# Editing an antibody Fv against an archaeal MJ1316 domain protein

The starting design is an antibody Fv that sits across several strands and nearby loops of its target, the MJ1316 RNA cyclic group end recognition domain-containing protein from a Thermoprotei archaeon. All structures and binding effects here come from computation, not measurement.

Target: MTCVFYKYVVFRLRDFFNKVIWDPRERPEDYVVIFLSRGAPDDREIVSLKNLIKVYHRGFEIRTESGVKYIPFHRIIRIVNIREGKIIFSSPRLDKRDDEARKG

Starting design: VH: QVQLQQSGPDVVRPGVSVKISCKGSGYDFTGFSMHWVKQSHAKSLEWIGVIYAGSGRTKYNQKFKGKAAITVDKSSSTAYLELARLTSEDSAIYYCASINLDYLSEYWGQGTSVTVSS VL: DIVLTQSPATLSVTPGDSVSLSCRASQTVGIIFHWYQQKSHESPRLLIKYVKFPESGIPSRFSGSGSGTDFTLSINSVETEDFGMYFCQQEKSYPTTFGAGTKLELK

Here is the predicted structure of the unmutated complex.
Amino acid sequence: MTCVFYKYVVFRLRDFFNKVIWDPRERPEDYVVIFLSRGAPDDREIVSLKNLIKVYHRGFEIRTESGVKYIPFHRIIRIVNIREGKIIFSSPRLDKRDDEARKG
Amino acid sequence: QVQLQQSGPDVVRPGVSVKISCKGSGYDFTGFSMHWVKQSHAKSLEWIGVIYAGSGRTKYNQKFKGKAAITVDKSSSTAYLELARLTSEDSAIYYCASINLDYLSEYWGQGTSVTVSS
Amino acid sequence: DIVLTQSPATLSVTPGDSVSLSCRASQTVGIIFHWYQQKSHESPRLLIKYVKFPESGIPSRFSGSGSGTDFTLSINSVETEDFGMYFCQQEKSYPTTFGAGTKLELK
């Protein structure tokens, strides 16, 4: 169950990131990714997909203020389309919206 | 229809405490954070702190530690801001604001005026 | 704390003018930066979120731009309903902070 669900989540996320980088109708700057980041405020960071560089099998590469980072899909808490006000992805394991200070 | 209804204005003497309420309706109160913001007569906005309505956890602006206490009553969908040992510098309008953590929406109360007079 | 410095403090304009309001952060705030409008006797209203995305119902004459530490709110052809205070806000780190505001007023 957990292994099958994990593979499904990875597949769906990879397809989403590939669509963002390659489909000219997508606007990468409309998307933000919130991910687990130990040591950051509330153990999370927020990045714009405007800065998306490359998509890998189990993660993606993004430019941040501190340089280029590889972020594994399993660290993604939420993906939001800000312009449309839509949640694209919410991690079943990581996204407990009521307790941001404790989410790991 | 999301609404944040704050308690009415308070006029109080220096040295006492005041407790402002902010009742939320039209949404799942426990799925949001509730922030408090002070606006003084100089019109500047200062963040006081936040409570996560689900867990009850709080974070405070250091400037307001010892002055402000933020609490929530889940059963009534109401958040509270208590201000202690009031001085004239505490005279301000206090706003609650409910912020959806998935960035879909932000709602503000109408403000509560607190006047500290001798 | 991250300090936001807004300039100018006051803009006196005639309806139909186009204006730009500036906000500078003391350190980078990435994209976690917002603009608020506050008209007389009202609560602040979220105007532009994440640098450049208008909130629902905001007229197209409002736009945001900038990056890093320097941000601009532009109003193309000011209307009489636009007069009031404009605040910038960062939410990159706690405490979340606001600028001191720019007053937009009739000349």

Numbering is sequential along each chain. Binder residues are labelled VH or VL, and unlabelled residues are the target's.

In CDR-H3, VH Asp102 lies against Arg78 and Ile87, and VH Tyr103 against Ile34 and Ile46. VL Ile31 and VL Ile32 cover Ser48 and Ile46, while VL Tyr50 and VL Phe53 meet Ile82. VH Lys59 forms a salt bridge with Asp42.

## VH glycine 31 to serine, VL isoleucine 31 to threonine

The edits replace VH Gly31, which grazes Asp98, and VL Ile31, which rests on Ser48. Against the starting design, predicted binding is weaker. The variant cannot be placed reliably, and the two effects cannot be separated.

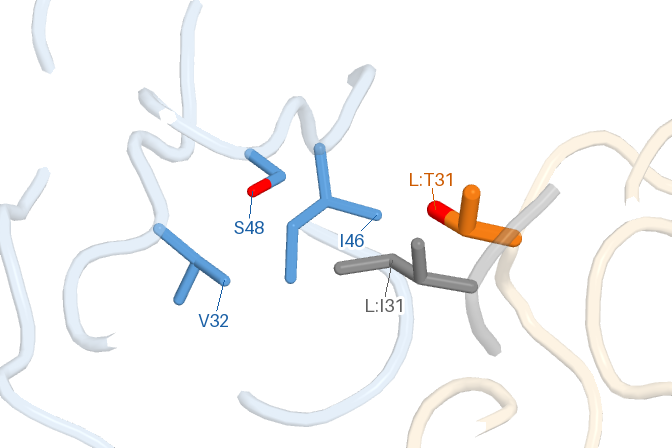
VL isoleucine 31 to threonine near Val32, Ile46 and Ser48, with the old side chain gray, the new orange and target residues blue. Each close-up shows one of several predicted models, with close polar atoms joined by dashes; the text follows the consensus of the predictions, so the two can differ.

## VL isoleucine 31 to valine

Valine shortens the side chain on Ser48 by one carbon. The edit is predicted to be unfavorable for binding. No dependable pose emerges, but since valine is also branched and nonpolar, lost reach may be responsible.

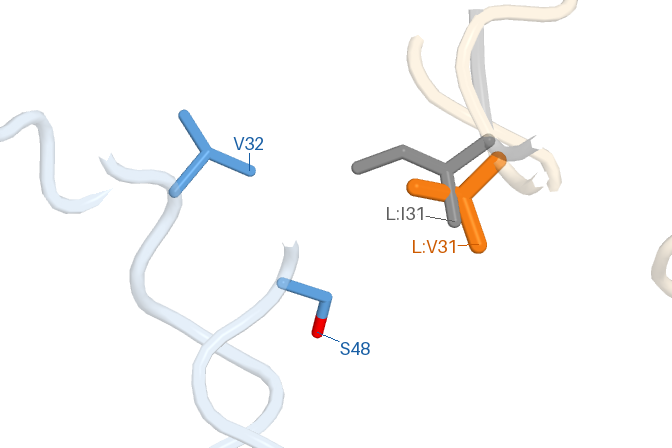
VL isoleucine 31 to valine near Val32 and Ser48.

## VH tyrosine 52 to serine, VH arginine 57 to lysine

VH Tyr52 brushes Asp42 and Asp98, and VH Arg57 presses against the similarly charged Arg102. With serine and lysine in their places, the variant is predicted to bind more strongly than the start, and both edits are carried forward. Neither new residue holds a steady contact. Relief of charge repulsion is a plausible reason, although neither edit is tested alone.

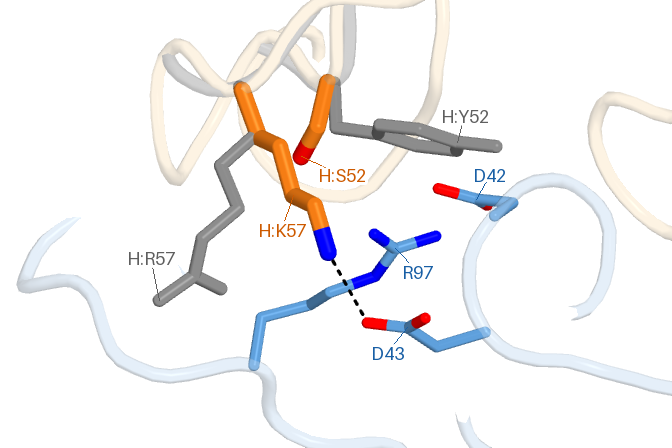
VH tyrosine 52 to serine and VH arginine 57 to lysine near Asp42, Asp43 and Arg97, with the old binder laid onto the new pose.

## VL lysine 92 to asparagine, VL tyrosine 94 to lysine

Before these CDR-L3 edits, VL Lys92 forms a salt bridge with Glu65 and VL Tyr94 leans on Pro41. Versus the best design so far, computed binding is far weaker. The pose is uncertain; losing the charge pair, the ring against proline, or both could account for this.

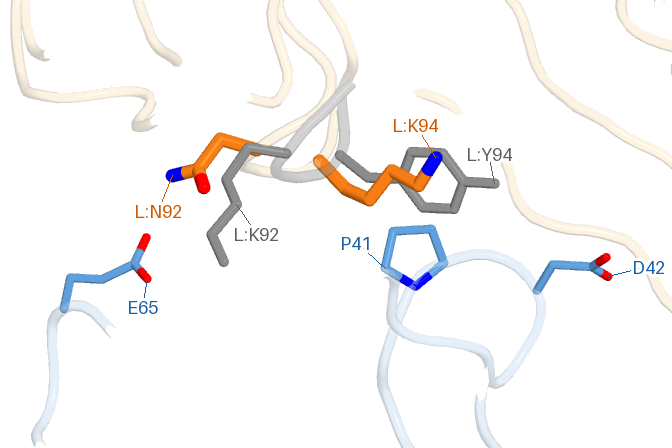
VL lysine 92 to asparagine and VL tyrosine 94 to lysine, laid onto the earlier pose near Pro41, Asp42 and Glu65.

## VH tyrosine 103 to glutamate, VL tyrosine 50 to tryptophan

VH Tyr103 covers Ile34 and Ile46 and hydrogen-bonds to Arg44, while VL Tyr50 touches Ile46 and Ile82. The predicted effect of replacing both is highly unfavorable. No reliable placement results. Glutamate may put charge against nonpolar surface, and tryptophan may be too bulky.

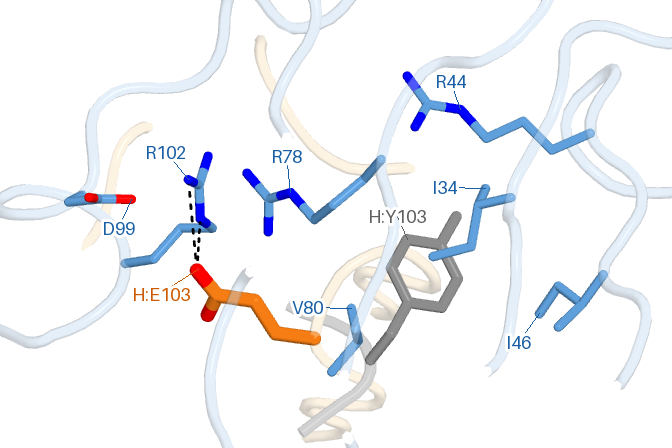
VH tyrosine 103 to glutamate among Ile34, Arg44, Ile46, Arg78 and Val80.

## VH serine 52 to tyrosine, VL isoleucine 32 to asparagine

VH Ser52 has no stable partner, and VL Ile32 sits on Ile46. The edited variant is expected to bind about as strongly as the best design so far and is not kept. The restored tyrosine meets Asp42, while asparagine only skims Ile46, so a gain and a loss may cancel.

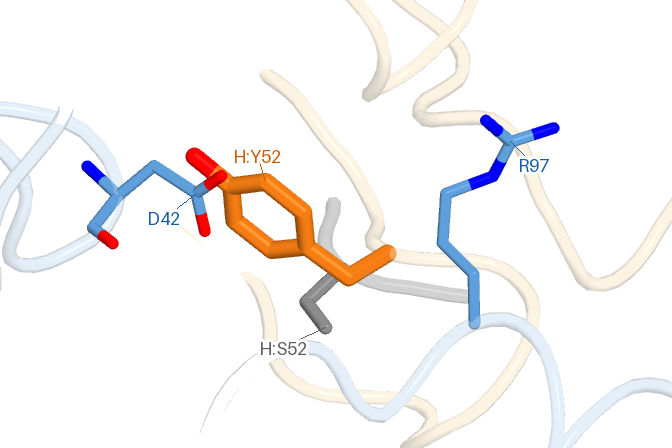
VH serine 52 to tyrosine near Asp42 and Arg97.

## VL isoleucine 31 to threonine

Threonine again replaces the isoleucine on Ser48, now as the only edit. Compared with the best design so far, modelled binding is far weaker. The new contacts are uncertain, but a shorter, more polar side chain probably fills this site poorly.

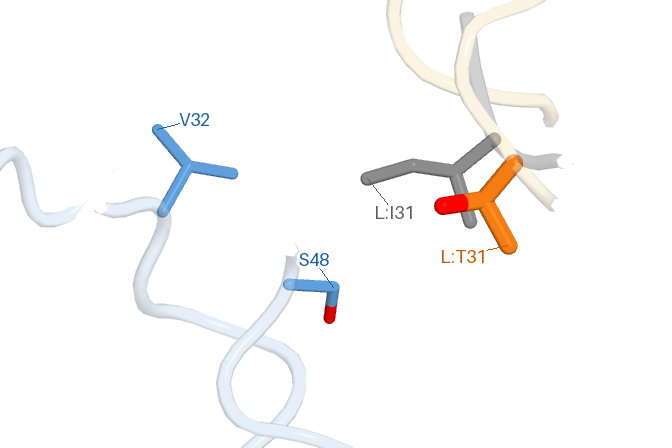
VL isoleucine 31 to threonine near Val32 and Ser48.

## VH leucine 104 to valine, VL tyrosine 94 to histidine

VH Leu104 contacts Val80 and Gly85, and VL Tyr94 contacts Pro41. Exchanging them for smaller residues is computed to be unfavorable. Without a trustworthy pose, looser packing at either site is only a possible explanation.

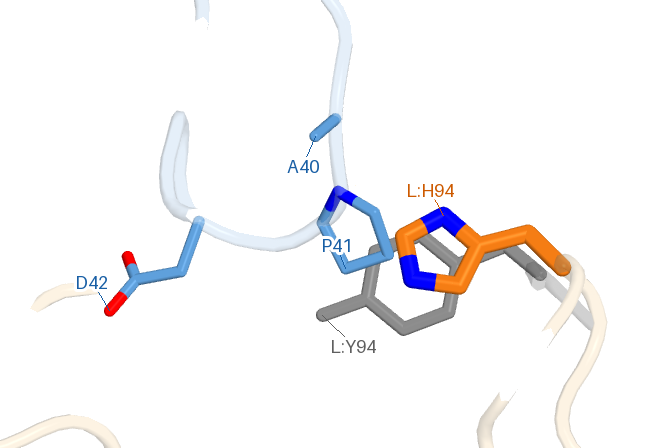
VL tyrosine 94 to histidine, laid onto the earlier pose near Ala40, Pro41 and Asp42.

## VH glycine 54 to lysine

Lysine replaces a CDR-H2 glycine that makes no lasting contact. This variant is predicted to bind more strongly than the best design so far and takes its place.

The lysine has no steady partner either, but the pose shifts. VH Asp102 gains a salt bridge with Arg44, VH Tyr103 leaves Ile34 and hydrogen-bonds to Arg78, and VH Leu104 moves from Gly85 to Ile34. The benefit seems indirect, and the contacts do not explain what drives the shift.

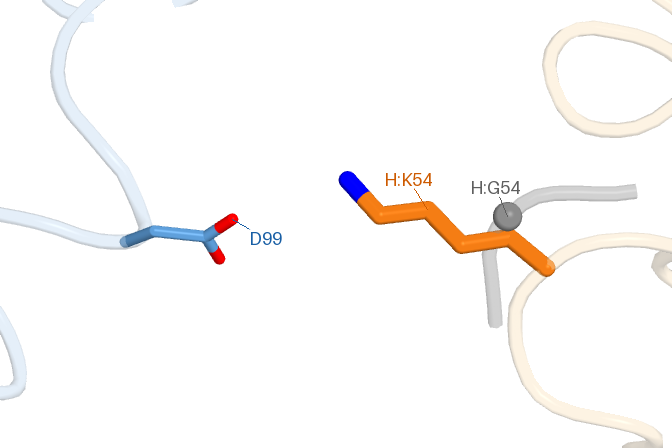
VH glycine 54 to lysine near Asp99.

## VL phenylalanine 53 to tyrosine

This edit adds a hydroxyl to a CDR-L2 ring lying against Asp30, Ile82 and Arg83. Its predicted effect on binding is highly unfavorable.

The tyrosine stays on Ile82 and Arg83 and hydrogen-bonds to Asp30 and the Glu29 backbone. Elsewhere, VH Ser33 hydrogen-bonds to Asp42, and VH Lys54 comes against Lys96. That repulsion, or the cost of stripping water from the hydroxyl, may outweigh the new bonds.

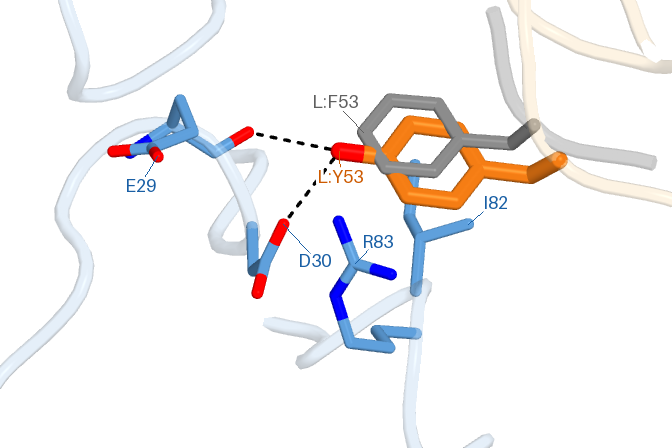
VL phenylalanine 53 to tyrosine among Glu29, Asp30, Ile82 and Arg83.

## VH tyrosine 103 to glutamate, VH leucine 104 to glycine

VH Tyr103 now hydrogen-bonds to Arg78 and lies along it and Ile87, while VH Leu104 covers Ile34 and Ile82. With both replaced, the variant is expected to bind far less strongly than the best design so far. Its placement is unresolved, and CDR-H3 probably loses much of its nonpolar packing.

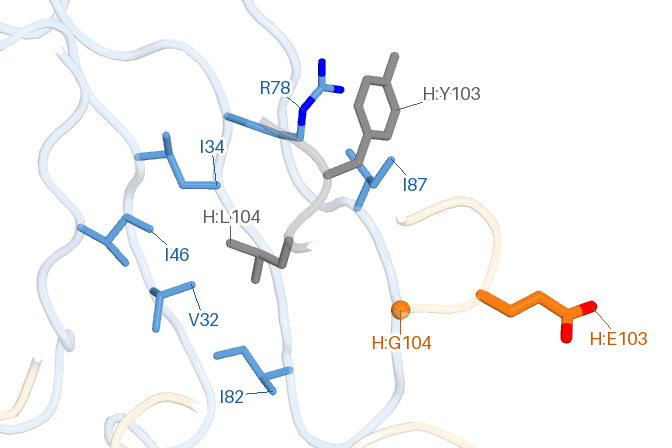
VH tyrosine 103 to glutamate and VH leucine 104 to glycine, laid onto the earlier pose near Ile34, Arg78, Ile82 and Ile87.

## VH glycine 31 to threonine, VL glutamate 91 to glycine

VH Gly31 has no consistent contact, and VL Glu91 just reaches Pro41. Against the best design so far, the edited pair gives stronger predicted binding and is carried forward.

VH Thr31 makes a backbone hydrogen bond to Arg97, VL Gly91 still grazes Pro41, and VH Ser33 gains a hydrogen bond to Asp42. These bonds may help, as may removing an acid near the Asp42 loop, but neither edit can be credited alone.

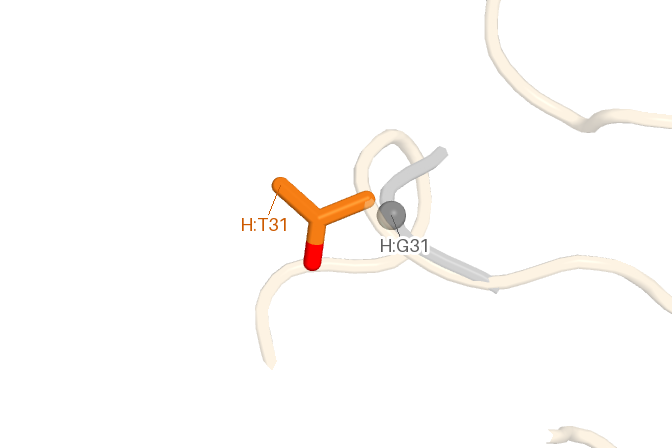
VH glycine 31 to threonine, with no target residue close enough to draw.

## VH phenylalanine 32 to tyrosine, VL lysine 92 to arginine

VH Phe32 lacks a steady contact, and VL Lys92 now pairs with Glu45. Editing both has essentially no predicted effect, and neither change is kept. The tyrosine remains unengaged, while arginine loses the salt bridge and brushes Pro41, suggesting that this bridge contributes little.

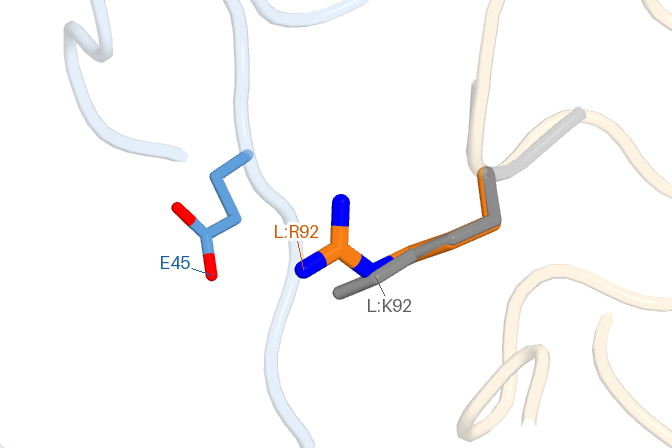
VL lysine 92 to arginine near Glu45.

## VL isoleucine 31 to leucine, VL isoleucine 32 to leucine

These edits move the branch point of the side chains on Ser48 and Ile46. The variant is computed to bind far less strongly than the best design so far. VL Leu31 spreads over Ile46, Val47 and Ser48, VL Leu32 stays on Ile46, and VL Phe53 loses Arg83. The contacts hardly explain so large a drop, though isoleucine's exact shape may matter.

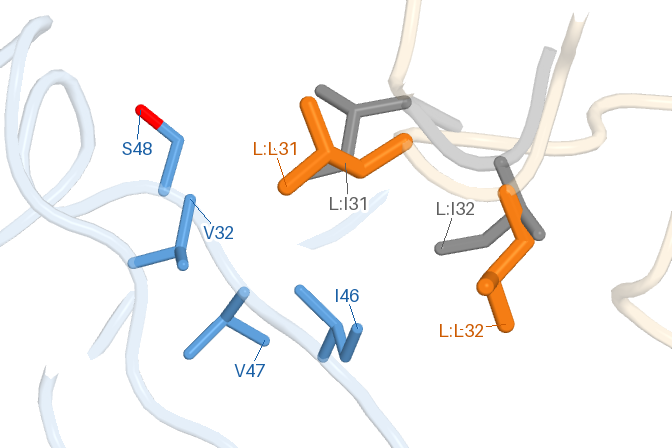
VL isoleucines 31 and 32 to leucine near Val32, Ile46, Val47 and Ser48.

## VH aspartate 102 to glutamate, VH tyrosine 103 to methionine

VH Asp102 forms salt bridges with Arg44 and Arg97 and a backbone hydrogen bond to Arg78; VH Tyr103 engages Arg78 and Ile87. Relative to the best design so far, predicted binding after these edits is far weaker.

In a shifted pose, glutamate pairs with Arg44 and Arg78 and touches Ile77, but also approaches the negative Asp95. Methionine scarcely reaches Arg78 and Ile87, and VH Leu104 loses Ile34. The longer acid, the missing ring, or both may unseat the loop.

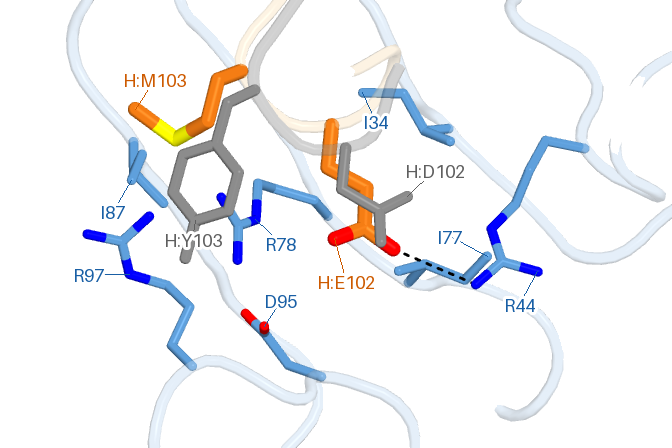
VH aspartate 102 to glutamate and VH tyrosine 103 to methionine among Arg44, Arg78, Ile87, Asp95 and Arg97.

## VH serine 55 to histidine, VH lysine 59 to methionine

VH Ser55 rests on Asp99, and VH Lys59 no longer has a stable partner. Replacing them is predicted to be highly unfavorable.

Histidine hydrogen-bonds to Asp98, methionine grazes Asp42, and a pose shift brings VL Lys49 onto Ile82. VH Asp102 loses its Arg44 salt bridge, and both it and VH Tyr103 lose their hydrogen bonds to Arg78. These losses probably outweigh the gains.

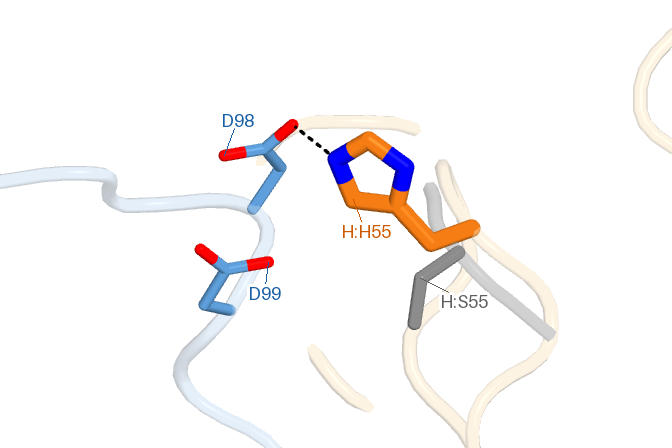
VH serine 55 to histidine near Asp98 and Asp99, with the old binder laid onto the new pose.

## The final design

The best design overall combines VH glycine 31 to threonine, VH tyrosine 52 to serine, VH glycine 54 to lysine, VH arginine 57 to lysine and VL glutamate 91 to glycine. It is predicted to bind far more strongly than the start, with moderate confidence in the modelled interface.

Final design: VH: QVQLQQSGPDVVRPGVSVKISCKGSGYDFTTFSMHWVKQSHAKSLEWIGVISAKSGKTKYNQKFKGKAAITVDKSSSTAYLELARLTSEDSAIYYCASINLDYLSEYWGQGTSVTVSS VL: DIVLTQSPATLSVTPGDSVSLSCRASQTVGIIFHWYQQKSHESPRLLIKYVKFPESGIPSRFSGSGSGTDFTLSINSVETEDFGMYFCQQGKSYPTTFGAGTKLELK

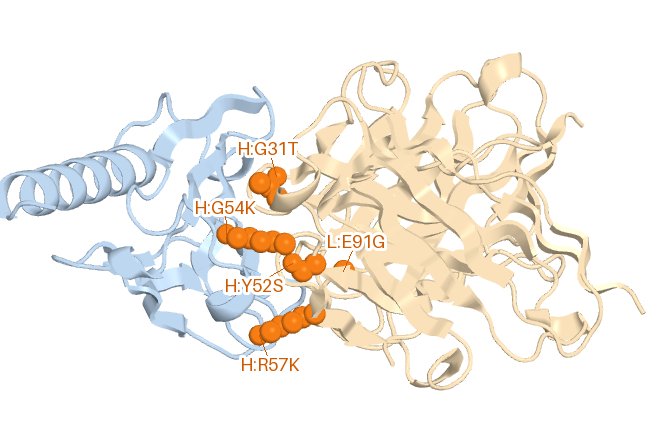
The whole final complex, with the target pale blue, the binder pale orange and side chains that differ from the start as orange spheres.

## What this target wants from a binder

The predictions favor a CDR-H3 with a short acid at VH 102 for Arg44 and Arg97, tyrosine at VH 103 for Arg78 and Ile87, and leucine at VH 104 for Ile34, Val80 and Ile82. They also favor keeping VL Tyr50 on Ile46 and Ile82, and VL Tyr94 on Pro41. All these preferences rest on paired edits. Single edits support isoleucine at VL 31 over valine or threonine, and phenylalanine at VL 53 over tyrosine.

Predicted gains come from around this core. In the final model, VH Ser52, VH Lys54 and VH Ser55 meet Asp99, while VH Thr31 and VH Lys54 hydrogen-bond to Arg97, suggesting that small polar residues and a well-placed lysine suit this edge. The predictions argue against shrinking the nonpolar contacts, bringing like charges together, or adding peripheral hydrogen bonds at the expense of CDR-H3's hold on Arg44 and Arg78.